# A nanobody on the helix and loop of a DUF3368 domain

The surface this nanobody covers on a DUF3368 domain-containing protein from Chloroflexota consists of part of a helix and the largely hydrophobic loop that follows it. All structures and binding changes here are computed, and none is confirmed by measurement.

Target sequence: MRVGPVIANNTPLVAYWSISRLDILQTLFEEILIPPAIRDEFLASIPLDRFQSLLIAPWIKVVPLARPSAVDAFAGLDRGEAEVIALAQVQEARLVLLDERRARRYATRMSLPVSGTLGVLLLAKQEGLIEAVKPLMSGLIDSGLYVHRDLVDRITLLAGE

Starting nanobody: EVQLVESGGGLVRAGGSLRLSCAASLRTSSLVIIIMGWFRQDPGKEREFVAAIRWSSGETSYPDSVKGRFTISKDNARNAVYLQMNNLKPEDTAVYYCAVGYYDKSSGEVYFYWGQGTQVTVSS

Computed backbone of the complex, before any changes:
Amino acid sequence: MRVGPVIANNTPLVAYWSISRLDILQTLFEEILIPPAIRDEFLASIPLDRFQSLLIAPWIKVVPLARPSAVDAFAGLDRGEAEVIALAQVQEARLVLLDERRARRYATRMSLPVSGTLGVLLLAKQEGLIEAVKPLMSGLIDSGLYVHRDLVDRITLLAGE
Amino acid sequence: EVQLVESGGGLVRAGGSLRLSCAASLRTSSLVIIIMGWFRQDPGKEREFVAAIRWSSGETSYPDSVKGRFTISKDNARNAVYLQMNNLKPEDTAVYYCAVGYYDKSSGEVYFYWGQGTQVTVSS
Repeated sequence: MRVGPVIANNTPLVAYWSISRLDILQTLFEEILIPPAIRDEFLASIPLDRFQSLLIAPWIKVVPLARPSAVDAFAGLDRGEAEVIALAQVQEARLVLLDERRARRYATRMSLPVSGTLGVLLLAKQEGLIEAVKPLMSGLIDSGLYVHRDLVDRITLLAGE
Repeated sequence: EVQLVESGGGLVRAGGSLRLSCAASLRTSSLVIIIMGWFRQDPGKEREFVAAIRWSSGETSYPDSVKGRFTISKDNARNAVYLQMNNLKPEDTAVYYCAVGYYDKSSGEVYFYWGQGTQVTVSS
């Protein structure tokens, strides 16, 4: 098992926060690191009528890049994604949570293990934290997560549902 | 740590107006306000969202039950929010709580804090 940290992009955080299931991330990973750009994106994403749920628990840590210019190596990525991948490289992350295709490609080429918002559901089922992926996947999609039907079908098949 | 000081509640006849105020006292310069707003609660019931304002952008939000009658505004210099409540109805009677979401830039942690509440009573 790799020993490095888990590092997350904004989409998985907002998605699980939106369905009130950040507990899944906490139980699976114990601690998640995010760069400052992701903290800023997350805080800007909170719907005002739900700000009483604004607790980012102490198990989500903001870690700045020692060399901010490291993000310049990632052409075509927005700042948040570039910071996630740069931080993951420096920290030797055991898992990077990314959903956008280009960002996942960069991480994979750097030999960083990658999962996404829906892949976390599959891991949660394998670990016995949830009984089925389909209800939670439907909730994530209803809360605004955009996914291709192909990915939905693949996650459902891999979960045996 | 944050302290919230609420004021402006009281008794008013239906159709009347009240203006609630809430000032946040930030104990250290590392604390940064993200969102401030108002909730209300009848005894034995859950708190209900009333209004909020995003500190960075000034974006506001209201539920349908108060939209058009209530207006939230902020004063950046005083770290304060105000709730102008017009055309009050008996069903607006409740304890109104100021609330703040903030983060501590030294630790990176995000917190939420309730005020003590102020009574608003709307008589028919």

Numbering runs sequentially along each chain, without an antibody scheme. Each round alters the template, meaning the best design so far. Target residues are always labelled as such; all others belong to the binder.

## Around target Leu48 and Phe51

Round 1 makes G37L+R54H+G101S+Y102L. Both glycines graze target Phe51, and Tyr102 has no lasting contact. Arg54, in CDR2, hydrogen-bonds to the backbone of target Leu43 and Ile46 and lies against target Leu48. In this variant, predicted binding is far weaker than in the template. No reliable complex emerges. Histidine may be too short to replace arginine, or the larger residues at the glycine sites may crowd the interface.

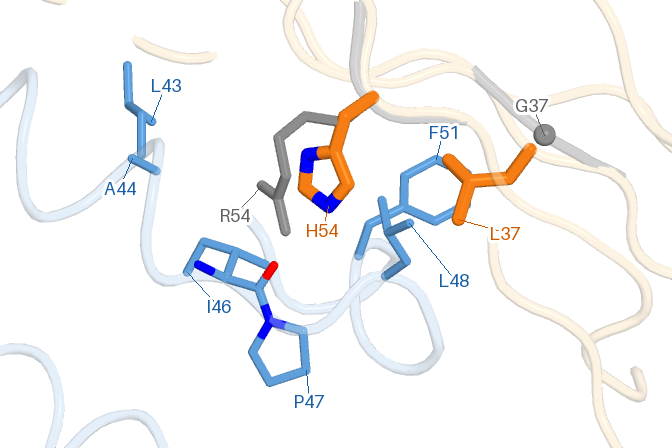
R54H and G37L overlaid on the template's pose near target Leu43, Ile46, Leu48 and Phe51, with old side chains gray, new ones orange and target residues blue. Dashes in these pictures mark polar contacts in a single prediction; some don't hold up in repeat predictions, and the text doesn't count them.

## CDR3 and its neighbors along the target loop

Round 2 makes E109K+F112Y. Glu109 brushes target Pro58, while Phe112 rests on target Phe51 and Gln52. What the pair does is sharply reduce predicted binding. The binder cannot be placed with confidence, so the charge reversal and the added hydroxyl both remain suspects.

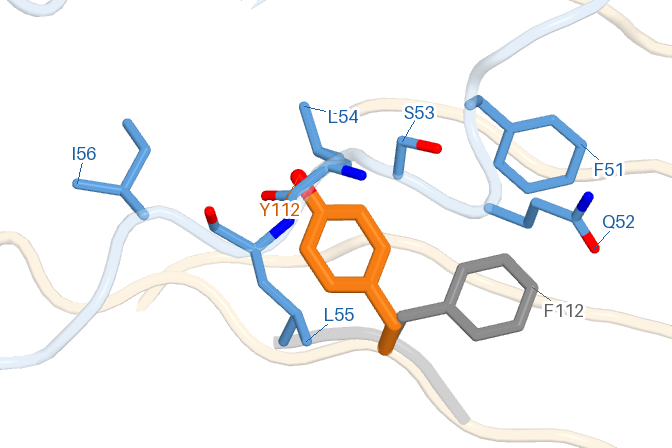
F112Y overlaid on the template's pose beside target Phe51 and Gln52.

Round 3 makes Y111S+F112L, replacing a tyrosine that skims target Leu55 and the same phenylalanine. The computed verdict is a roughly equivalent binder, and the template stays. Ser111 has no stable contact, Leu112 keeps both of phenylalanine's partners, and Trp114 now meets target Gln52. Neither aromatic ring appears essential here.

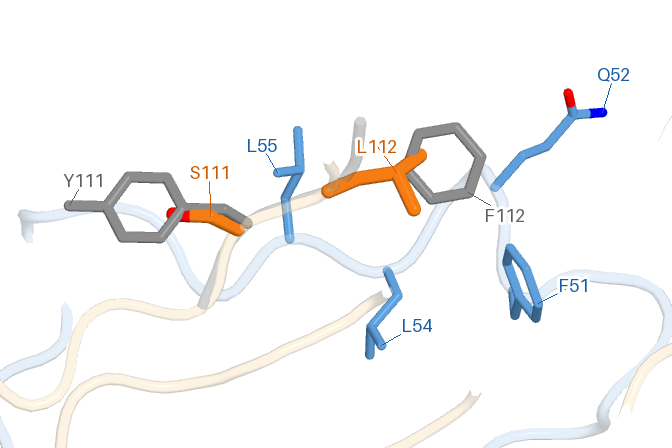
F112L and Y111S near target Phe51, Gln52 and Leu55.

Round 4 makes I53V+G108S. Ile53 only just reaches target Leu48, and Gly108 target Val62. The variant's predicted affinity rises above the template's, so it becomes the template. Val53 remains marginal, but Ser108 settles against target Val62, and Arg54 gains a hydrogen bond to the backbone of target Ala44. Serine plausibly adds a little contact surface while stiffening CDR3.

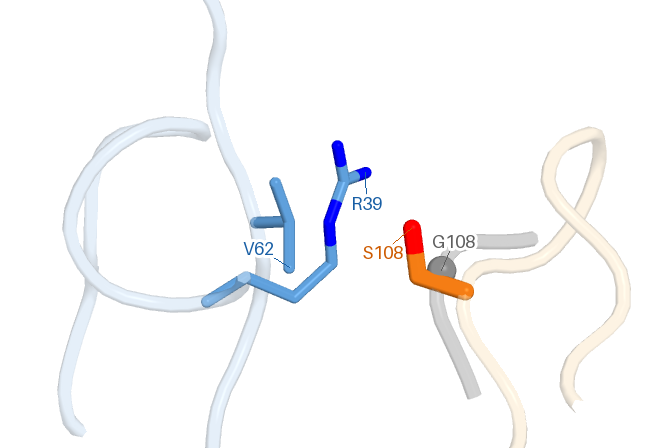
G108S with target Arg39 and Val62.

Round 5 makes I34S+V53I. Ile34, in CDR1, leans on target Leu43 and Leu54, and Val53 grazes target Leu48. The computed effect is favorable for binding, and both substitutions are kept. Ser34 merely brushes target Leu43, and the restored Ile53 is as peripheral as valine. The contacts do not explain this gain.

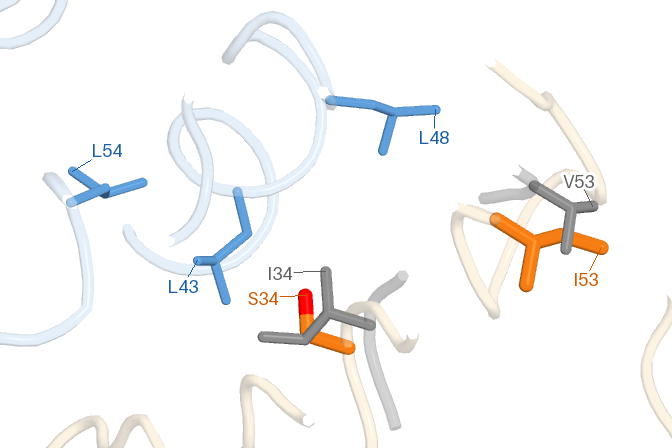
I34S and V53I near target Leu43, Leu48 and Leu54.

Round 6 makes I53A+S108G+V110Y+F112R. Ile53 skims target Leu48, Ser108 contacts target Lys61 and Val62, Val110 meets target Leu43 and Leu55, and Phe112 covers target Phe51 and Gln52. With these substitutions, the binder is expected to bind much less tightly. No convincing pose remains. Tyrosine may be too bulky at 110, and arginine brings charge beside a hydrophobic ring, but neither is tested alone.

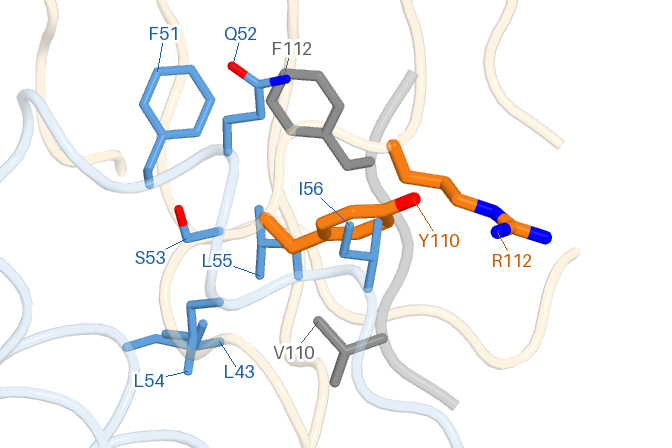
V110Y and F112R overlaid on the template's pose near target Leu43, Phe51, Gln52 and Leu55.

Round 7 makes E109Q+V110A+Y111N. Of the old residues, only Val110 holds steady contacts, with target Leu43 and Leu55. Predicted binding is far stronger than in the template, which this variant replaces. Gln109 lies against target Pro58, and Asn111 lightly touches target Leu54 and Leu55. Ala110 packs against target Ile56, and their backbones share a hydrogen bond. Since any residue has a backbone to offer, the likely lesson concerns fit: smaller side chains may let the two chains approach closely enough to pair. The credit belongs to the three substitutions jointly.

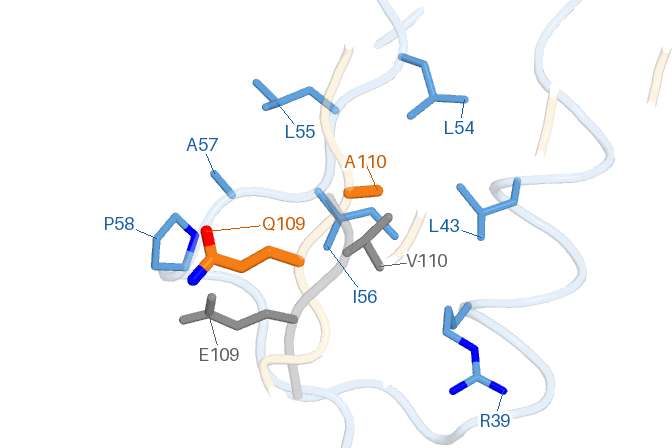
V110A and E109Q near target Leu55, Ile56 and Pro58.

Round 8 makes Y102F+F112L. Tyr102 now grazes target Leu54, and Phe112 still sits on target Phe51 and Gln52. What these substitutions do is reduce modelled binding, so they are dropped. Both new residues keep the old partners, leaving the loss unexplained. Leu112 was tolerated in round 3, which points to the missing hydroxyl at 102 or to the changed surroundings.

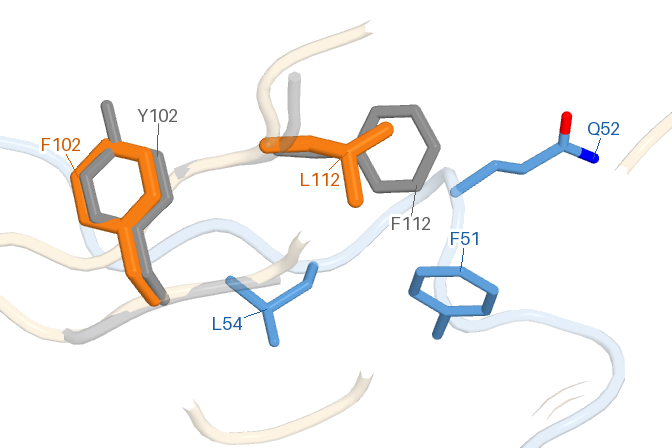
F112L and Y102F near target Phe51, Gln52 and Leu54.

Round 9 makes L31N+S34I+S106A+F112T. Leu31 and Ser106 have no persistent contacts, Ser34 skims target Leu43 and Leu54, and Phe112 retains its two partners. The predicted verdict is an improved binder, which becomes the template. Thr112 packs against target Gln52 and hydrogen-bonds to its backbone, while Ile34 again leans on target Leu54. Asn31 and Ala106 stay out of contact, and Arg54 loses its bond to target Leu43 and its packing with target Ala44. A short polar side chain may suit 112 by reaching the target's backbone, though the restored isoleucine could also contribute.

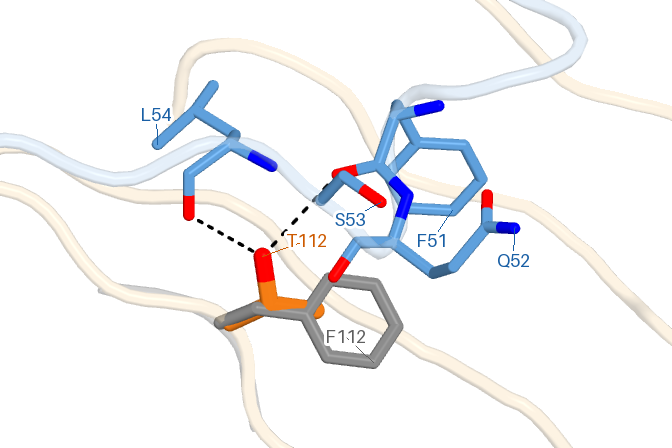
F112T beside target Phe51 and Gln52.

Round 10 makes T28I+S108G+A110L+N111Y. Thr28 has no regular partner, Ser108 rests on target Val62, Ala110 pairs with target Ile56, and Asn111 brushes target Leu54 and Leu55. The variant's predicted affinity sinks far below the template's, with no trustworthy pose. Leucine could push the paired backbones apart. As in round 6, however, a larger residue at 110 arrives together with the loss of Ser108, so their effects cannot be separated.

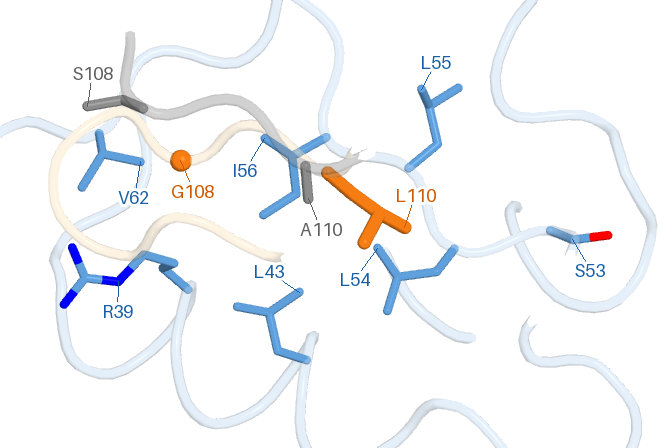
A110L and S108G overlaid on the template's pose near target Ile56 and Val62.

## The central patch and the target helix

Round 11 makes I35S+M36I+G37D+Y103F. Ile35 nestles against target Ile46, Leu48 and Phe51, while Met36 and Gly37 graze target Phe51. Tyr103 contacts target Arg39 and Leu43 and hydrogen-bonds to the arginine. The computed effect is strongly unfavorable for binding. The complex is too uncertain to read, but stripping hydrophobic surface, placing a charge near target Phe51 and removing tyrosine's hydroxyl are all plausible costs.

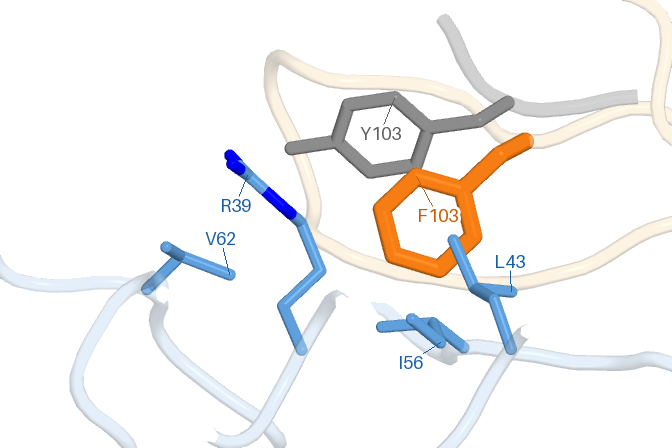
Y103F overlaid on the template's pose beside target Arg39 and Leu43.

Round 12 makes G37A+A52V+G101F. Both glycines lie at the edge of target Phe51, Gly101 also skims target Leu54, and Ala52 fits against target Leu48 and Phe51. With this set, the binder is expected to bind far less tightly, and it finds no dependable pose. Every substitution adds bulk, suggesting that the small residues leave room for the target's ring.

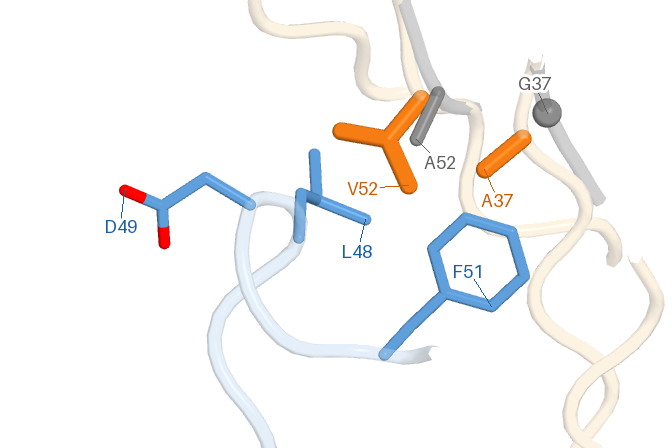
A52V and G37A overlaid on the template's pose near target Leu48 and Phe51.

Round 13 makes I34V+R54I. Ile34 touches target Leu54, while Arg54 bonds to the backbone of target Ile46 and lies along target Leu48. Predicted binding is much weaker than in the template, and the binder's placement is unresolved. Position 34 accepted even serine earlier, so suspicion falls on Ile54, whose side chain cannot donate a hydrogen bond.

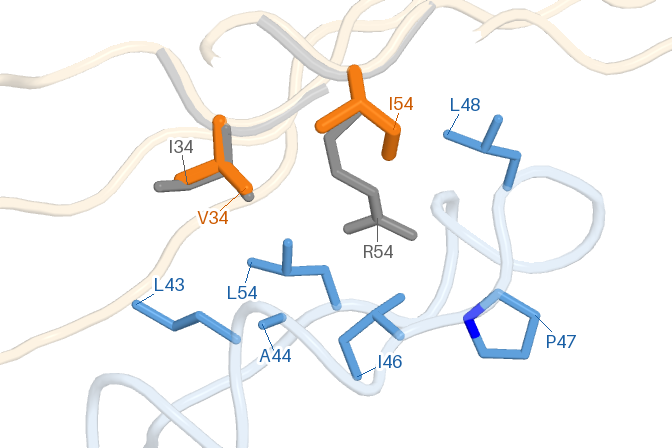
R54I and I34V overlaid on the template's pose near target Ile46, Leu48 and Leu54.

Round 14 makes G37V+A52S+Y103D. Gly37 and Ala52 border target Phe51, Ala52 also meets target Leu48, and Tyr103 engages target Arg39 and Leu43. What the trio does is greatly reduce predicted binding, leaving no credible complex. Aspartate could attract the arginine in principle, but lacks tyrosine's reach and packing surface. Crowding at 37 or polarity at 52 may matter as much.

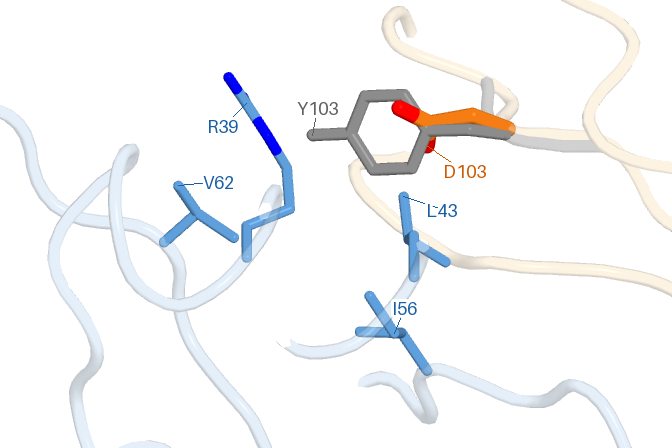
Y103D overlaid on the template's pose beside target Arg39 and Leu43.

Round 15 makes R54Y+A99F. Arg54 still engages target Ile46 and Leu48, and Ala99 sits against target Phe51. The computed verdict is a severely impaired binder with no well-defined pose. Phenylalanine probably overfills the space by the target's ring, and tyrosine, like histidine and isoleucine, may fail to reproduce arginine's long, flexible reach to the backbone.

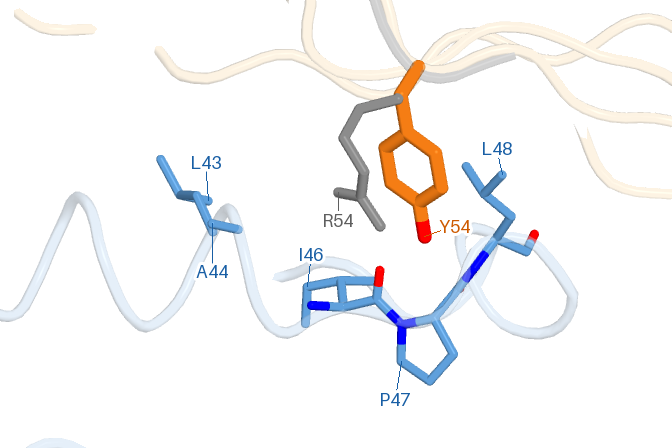
R54Y overlaid on the template's pose near target Ile46 and Leu48.

## What this surface asks of a binder

The best design comes from round 9. It differs from the start by L31N+S106A+G108S+E109Q+V110A+Y111N+F112T and is predicted to bind far better, with a confidently modelled interface.

Final nanobody: EVQLVESGGGLVRAGGSLRLSCAASLRTSSNVIIIMGWFRQDPGKEREFVAAIRWSSGETSYPDSVKGRFTISKDNARNAVYLQMNNLKPEDTAVYYCAVGYYDKASSQANTYWGQGTQVTVSS

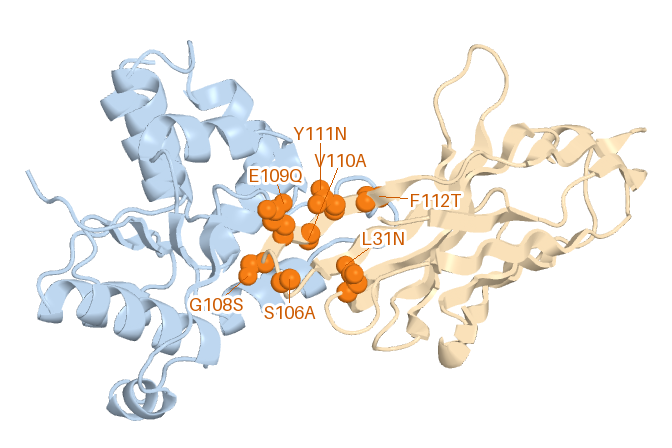
The final complex, with the target pale blue, the binder pale orange and side chains that differ from the start as orange spheres.

The predictions favor a hydrophobic cradle for target Leu48 and Phe51, built from Ile35, Phe39 and Phe49, with small residues at Gly37, Ala52, Ala99 and Gly101. At its edges they favor Arg54, reaching the backbone of target Ile46, and Tyr103, offering a ring and a hydrogen bond to the target helix.

Along CDR3, they favor uncharged, mostly compact residues: Ser108 against target Val62, Gln109 against target Pro58, Ala110 paired with target Ile56, and Thr112 bonded to target Gln52. They disfavor added bulk around target Phe51 or at binder position 110, and replacement of Arg54 or Tyr103. Because every round combines substitutions, each of these preferences is an inference from groups of changes.